# Recognizing a PemK/MazF family toxin with an antibody Fv

A binder at this site must cover greasy side chains without stranding the polar groups between them. The target, a bacterial PemK/MazF family toxin from a type II toxin-antitoxin system, presents leucine, isoleucine, proline and tyrosine alongside charged residues and exposed backbone. Polar groups that lose their water on binding need new partners.

Target sequence: MTNYNPGDIVLAPFPFSDLKTKKLRPVLVLANIVFDKKRRLYPVAMVTSQIDSGFIEGDTLLEDWEKSGLLYPSKVRLGKLVTIEHEIIVKKIGTLSSNDSINISRSLKKIFQSWL

Starting antibody: VH: EVQLVESGGGLVQPGGSLRLSCAASGFTFRNYWMSWVRQAPGKGLEWVANIGPSGSYTYYLDSLKGRFTISRDNAKNSLYLQMNSLRAEDTAVYYCARTFDDYEEEEPPWGQGTLVTVSS VL: DIQMTQSPSSLSASVGDRVTITCRASQGNSQGDAWYQQKPGKAPKLLLYATSYLQSGVPSRFSGSGSGTDFTLTISSLQPEDFATYYCQQIYGGLITFGQGTKVEIK

A model of the two together, with the target as the first chain:
Amino acid sequence: MTNYNPGDIVLAPFPFSDLKTKKLRPVLVLANIVFDKKRRLYPVAMVTSQIDSGFIEGDTLLEDWEKSGLLYPSKVRLGKLVTIEHEIIVKKIGTLSSNDSINISRSLKKIFQSWL
Amino acid sequence: EVQLVESGGGLVQPGGSLRLSCAASGFTFRNYWMSWVRQAPGKGLEWVANIGPSGSYTYYLDSLKGRFTISRDNAKNSLYLQMNSLRAEDTAVYYCARTFDDYEEEEPPWGQGTLVTVSS
Amino acid sequence: DIQMTQSPSSLSASVGDRVTITCRASQGNSQGDAWYQQKPGKAPKLLLYATSYLQSGVPSRFSGSGSGTDFTLTISSLQPEDFATYYCQQIYGGLITFGQGTKVEIK
């Protein structure tokens, strides 16, 4: 059983506004948190191809989206976070490039600067 | 209600030009990728072009590059296809469609199509 | 460009039959394929995405499977309303490709 790592892009069910309908969508794994010896938690951020859907703090364009397994030009919305368990992740579709990882790291530091 | 309505089809001679339009309503048009898809009589579906929400990203079927141009006007909620140097094999029904992506709960809408006939 | 090859081109089946349609892509993407249904004179309707996930409102008799470049659509018990042409689809770097279609006819 392979664990997921920070920087992985995976497909997972993500709730829509009606809270009853879930659809598979790409999400970015931000961390791998050991819950106990057998279970892991993954804080994830929303990935979206709606790159002109308005700015919120933490939105980060992915320059190498295609190499990361995404189908369209995309951004990560670091203001849209959810923690998920390993078992609901359907599969890994790619990994951030080094350049995109640097940009994500900068955006995370800015968002959480009051705690760091 | 979500609607996509194509217009601008018709009969044109080989070598001619046509501009297709698609009027969108019932959704926030500027947020979505949009596509043109065509279907020749009795034939299968063929994707023609895809355009990003701002219009800055465009993708084309390789064989149509240089002849066809997709564009959009977000202020008018309109999608366009400029078709130049038309050939008989371009004869098809042309559909306007919201491009499928993984973020949508609803079925991506399609228009009813507009017929383009390229014939002498 | 990417090529999608469907098999068979057409088939005839009776109500209640299990129907299987296959699709092979010239290269895979990491997210799999989609399947569309088109009835005469109508725009296509999305059935499945990400290989095996049903679009909202699609009956559970439709299912999908596959990996890499090989994909399958299955109708477990064919109904009269399932007479249609079926298309597989893939997306690669903003480019979209359909298979050539499979016509399903009722005997």

Every structure and binding effect described here is predicted by computation, not measured. Antibody residues are labelled heavy or light and numbered sequentially along each chain, without an antibody numbering scheme. Each variant is made from the best design so far and compared with it.

## Light Ser30 to Ile

With light Ser30 changed to Ile, predicted binding is much weaker. This CDR-L1 serine rests against target Ile93 and hydrogen-bonds to its backbone, while its own backbone bonds to target Lys91. Isoleucine adds branched bulk and has no hydroxyl. Either could matter, but the variant cannot be placed reliably on the target.

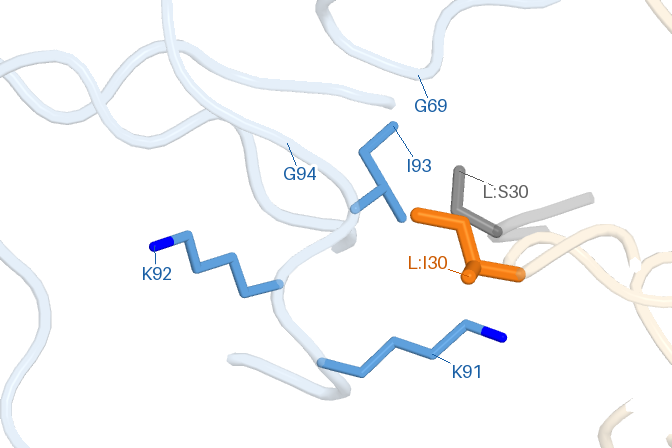
Light Ser30 to Ile near target Lys91 and Ile93, with the old side chain gray, the new one orange and target residues blue. In every panel, a dashed line is a polar contact in that particular model; only those that persist from model to model count as bonds in the text.

## Light Ile96 to Leu

Light Ile96 to Leu, in CDR-L3, comes out far behind in the prediction. The isoleucine only grazes target Tyr72, and the leucine variant yields no dependable complex. So slight a contact does not explain why exchanging isomers costs so much.

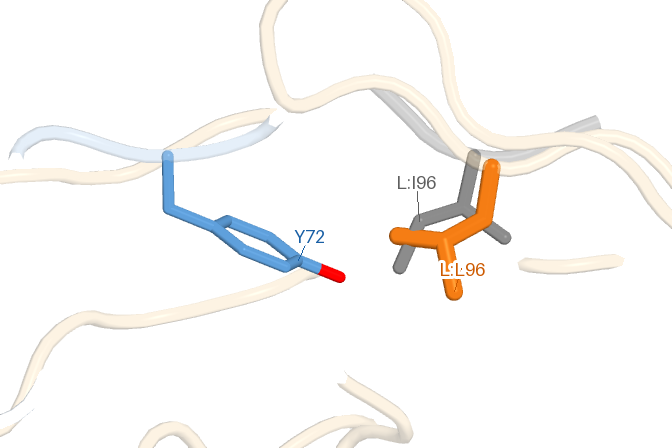
Light Ile96 to Leu beside target Tyr72.

## Light Asn29 to Trp

Changing light Asn29 to Trp is predicted to be severely damaging. The CDR-L1 asparagine makes marginal contact with target Leu71. A large indole may crowd or reshape this loop, although the variant's binding geometry is too uncertain to tell.

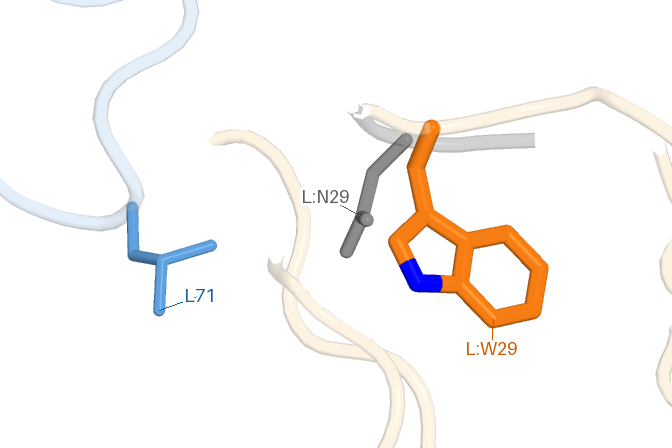
Light Asn29 to Trp beside target Leu71.

## Light Gly93 to Asp

The modelled interaction gets weaker when light Gly93 becomes Asp. Both residues skim target Trp65, Glu66 and Leu71 from CDR-L3, and elsewhere heavy Trp33 gains contact with target Ser49. The new carboxylate finds no partner and may be repelled by target Glu66.

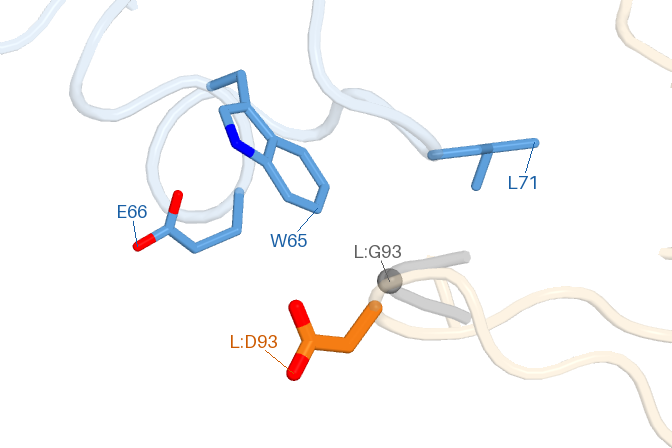
Light Gly93 to Asp with target Trp65, Glu66 and Leu71.

## Heavy Tyr32 to Phe

Heavy Tyr32 to Phe is predicted to be tolerated, with binding about unchanged. Either ring in this CDR-H1 position just brushes target Gln50, though heavy Pro53 loses its contact with target Asp52. The hydroxyl appears dispensable, but removing it brings no gain, and the starting design stays.

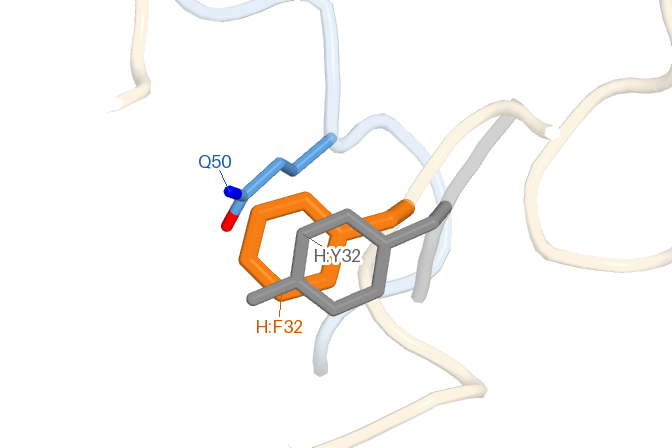
Heavy Tyr32 to Phe near target Gln50.

## Light Tyr49 to Trp

Predicted affinity is far lower after light Tyr49 becomes Trp. Although a framework residue, the tyrosine lies against target Lys23. The variant has no trustworthy bound arrangement. One possibility is that a space suited to a single ring cannot take the broader indole.

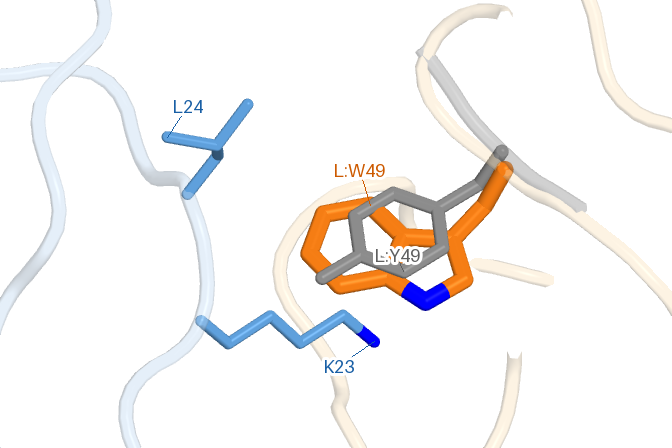
Light Tyr49 to Trp, overlaid on the earlier design's pose, with target Lys23 and Leu24.

## Heavy Glu104 to Thr

Heavy Glu104 to Thr, in CDR-H3, comes out ahead in the prediction. Threonine keeps the backbone hydrogen bond to target Lys23 and adds a bond to target Gln50. Heavy Asp101 trades its bond to target Ser49 for one from its own backbone to target Lys23, and light Tyr49 gains a bond to the backbone of target Leu24.

A short, neutral side chain may ease charge crowding in this very acidic loop and let its neighbours settle. The edit is carried forward.

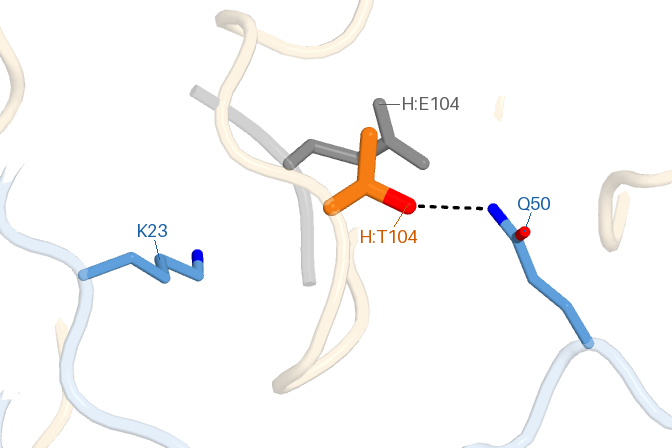
Heavy Glu104 to Thr with target Lys23 and Gln50.

## Heavy Trp33 to Val

Replacing heavy Trp33 with Val makes the modelled interaction much weaker. From CDR-H1, tryptophan covers target Tyr72 and Pro73 and hydrogen-bonds to the backbone of target Ser49. Valine has neither the broad face nor the ring NH, which probably explains the loss, though its own contacts cannot be assigned with confidence.

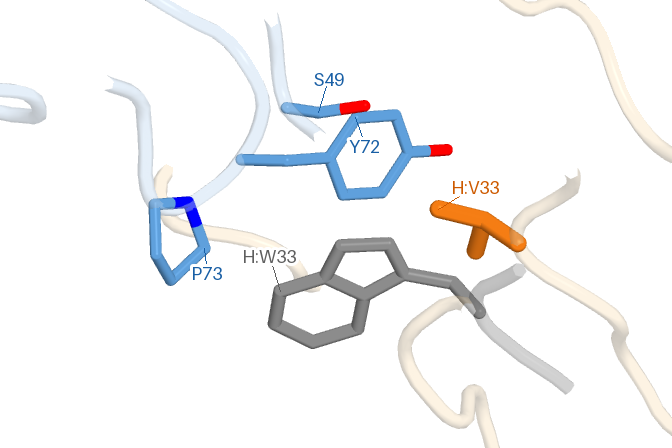
Heavy Trp33 to Val with target Ser49, Tyr72 and Pro73.

## Light Ser30 to Ile, with heavy Thr104

Light Ser30 to Ile, now alongside heavy Thr104, again falls far behind in the prediction. Serine still bonds to target Lys91 and Ile93 in the best design so far, while the variant lacks a reliable placement. The heavy-chain edit apparently does nothing to accommodate isoleucine here.

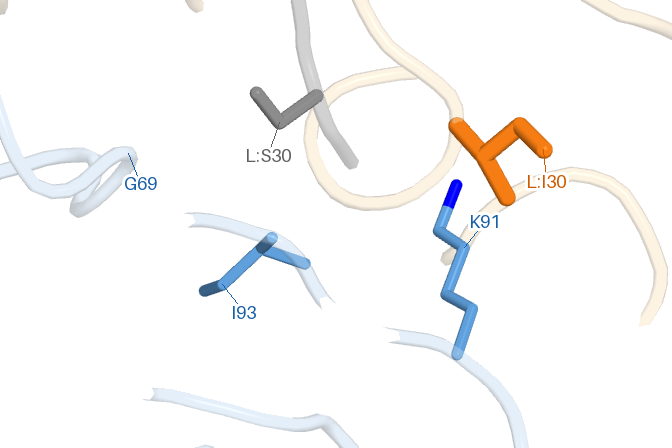
Light Ser30 to Ile, overlaid on the earlier design's pose, with target Gly69, Lys91 and Ile93.

## Light Gln31 to Tyr

Predicted binding is much stronger when light Gln31 becomes Tyr. The CDR-L1 glutamine bonds to the backbone of target Gly69 and contacts target Leu71 and Ile93. Tyrosine instead lies against target Leu11 and Leu71, and its backbone bonds to target Lys91. Elsewhere, heavy Phe100 meets target Leu71, and heavy Asp102 gains a bond to the backbone of target Ser49.

An aromatic ring plausibly covers the leucines better than a flexible amide, outweighing the lost bond. This edit joins heavy Thr104 in the best design so far.

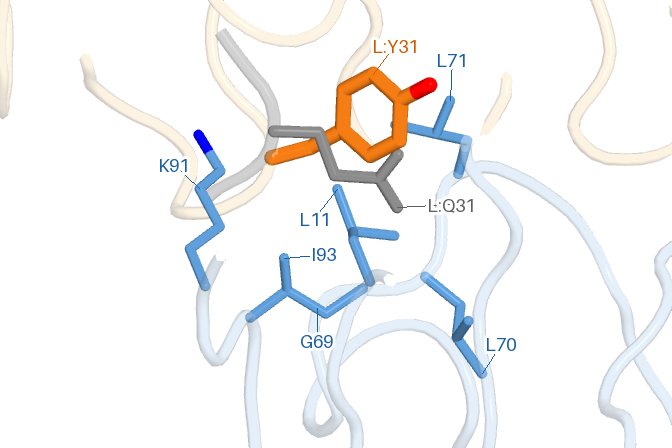
Light Gln31 to Tyr among target Leu11, Gly69, Leu71, Lys91 and Ile93.

## Heavy Pro53 to Asp

Heavy Pro53 to Asp lowers predicted affinity. The CDR-H2 proline touches target Asp52, whereas aspartate contacts target Gln50, Ile51 and Asp52 and bonds to the backbone of the latter two. The backbone of heavy Asn31 also gains a bond to target Gln50.

However, heavy Ser54 loses its backbone bond to target Asp52, and heavy Asp102 loses its bonds to target Ser49. These losses, perhaps with repulsion from target Asp52, seem to outweigh the local gains.

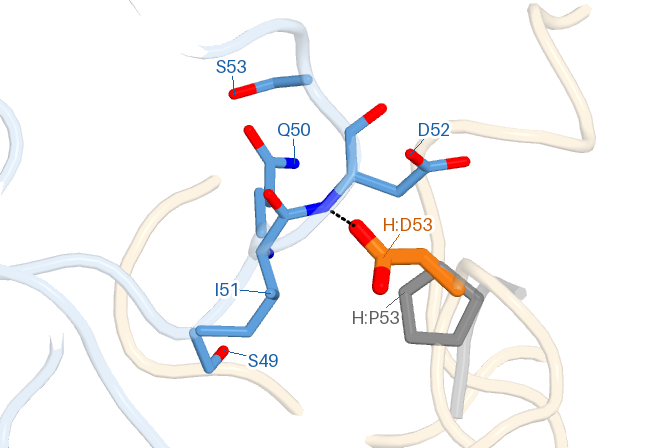
Heavy Pro53 to Asp beside target Ser49 through Ser53.

## Light Ser30 to Ile, with light Tyr31

Next to light Tyr31, light Ser30 to Ile is predicted to be damaging, though less severely than before. Isoleucine retains the backbone bond to target Lys91 and the contact with target Ile93, but not the hydrogen bond to that residue's backbone. Heavy Asp102 also loses its bonds to target Ser49. New contacts of heavy Asn31 with target Ser53 and heavy Tyr103 with target Arg25 do not compensate. A role for the serine hydroxyl fits all three attempts.

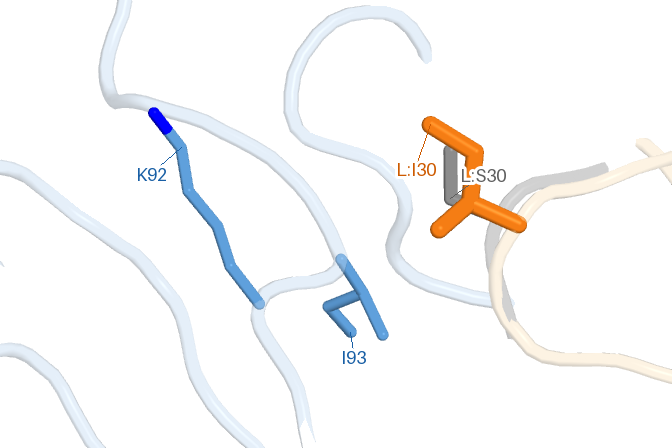
Light Ser30 to Ile with target Lys92 and Ile93.

## Heavy Tyr103 to Leu

The modelled interaction gets far weaker with heavy Tyr103 changed to Leu. The CDR-H3 tyrosine spans target Ser49 and Gln50, while leucine reaches only the latter. Heavy Phe100 leaves target Leu71, and light Ser30 loses its bond to the backbone of target Ile93. These distant losses suggest that the ring helps seat the wider interface.

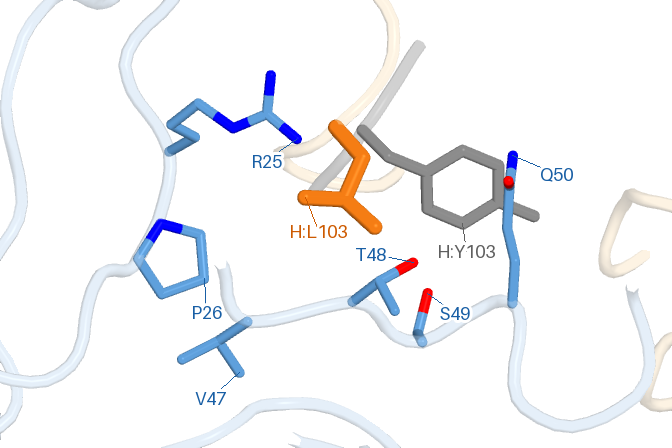
Heavy Tyr103 to Leu with target Arg25, Pro26 and Val47 through Gln50.

## Heavy Asp101 to Thr

Heavy Asp101 to Thr gives much lower predicted affinity. This CDR-H3 position exchanges its backbone bond to target Lys23 for contact with target Tyr72. Heavy Tyr103 gains contact with target Pro26 and Thr48, and heavy Asn31 with target Ser53. But heavy Phe100 parts from target Leu71, and heavy Asp102 no longer bonds to target Ser49. Since threonine has the same backbone groups, the aspartate side chain probably supports the loop's shape.

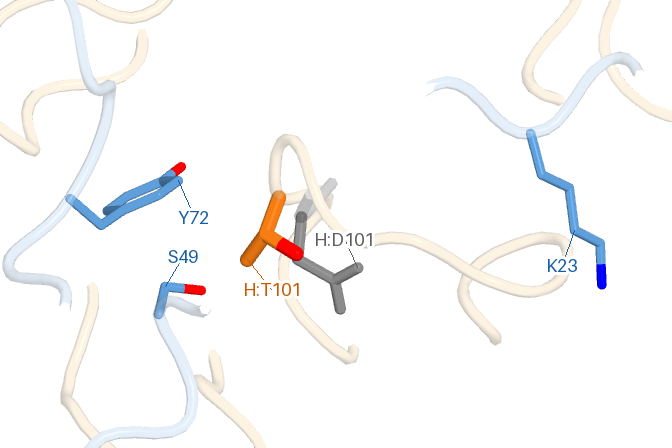
Heavy Asp101 to Thr with target Lys23, Ser49 and Tyr72.

## Heavy Glu105 to Asp

Shortening heavy Glu105 to Asp weakens predicted binding. Its contact moves from target Lys22 to Thr21. Within the same CDR-H3 loop, heavy Phe100 loses touch with target Leu71, and heavy Asp102 loses its bonds to target Ser49. The charge is unchanged, so reach or loop geometry is the likelier cause.

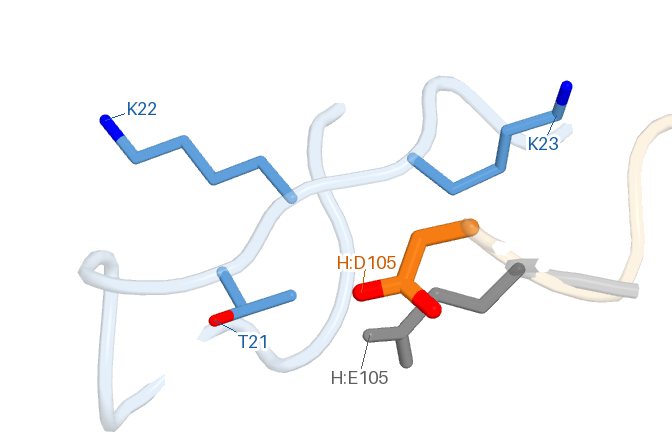
Heavy Glu105 to Asp with target Thr21, Lys22 and Lys23.

## Heavy Glu104 to Thr with light Gln31 to Tyr

The best design overall carries these two edits, and its predicted binding is much stronger than that of the starting antibody. Its interface is modelled with confidence.

Final antibody: VH: EVQLVESGGGLVQPGGSLRLSCAASGFTFRNYWMSWVRQAPGKGLEWVANIGPSGSYTYYLDSLKGRFTISRDNAKNSLYLQMNSLRAEDTAVYYCARTFDDYTEEEPPWGQGTLVTVSS VL: DIQMTQSPSSLSASVGDRVTITCRASQGNSYGDAWYQQKPGKAPKLLLYATSYLQSGVPSRFSGSGSGTDFTLTISSLQPEDFATYYCQQIYGGLITFGQGTKVEIK

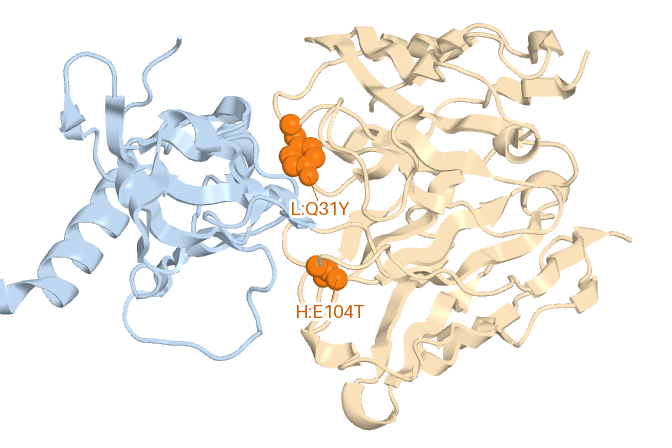
The final complex, with the target pale blue, the antibody pale orange, and the heavy Thr104 and light Tyr31 side chains as orange spheres.

## What this target wants

The predictions favor aromatic cover for the target's nonpolar surface: light Tyr31 over target Leu11 and Leu71, and heavy Trp33 over target Tyr72 and Pro73. They also prefer tyrosine to leucine at heavy 103, and to tryptophan at light 49.

Among polar residues, they favor a small hydroxyl at light 30, facing the backbone of target Ile93, and neutral threonine at heavy 104. Heavy Asp101 and Glu105 are best retained, as is heavy Pro53. The bonds from heavy Asp102 to target Ser49 and the contact of heavy Phe100 with target Leu71 vanish in several variants predicted to be weaker, although no edit tests those residues directly.

The predictions argue against adding acids near target Asp52 or Glu66, and against tryptophan at light 29. They also warn that a conservative edit, as at light Ile96, can be costly, and that new contacts must be weighed against those lost elsewhere.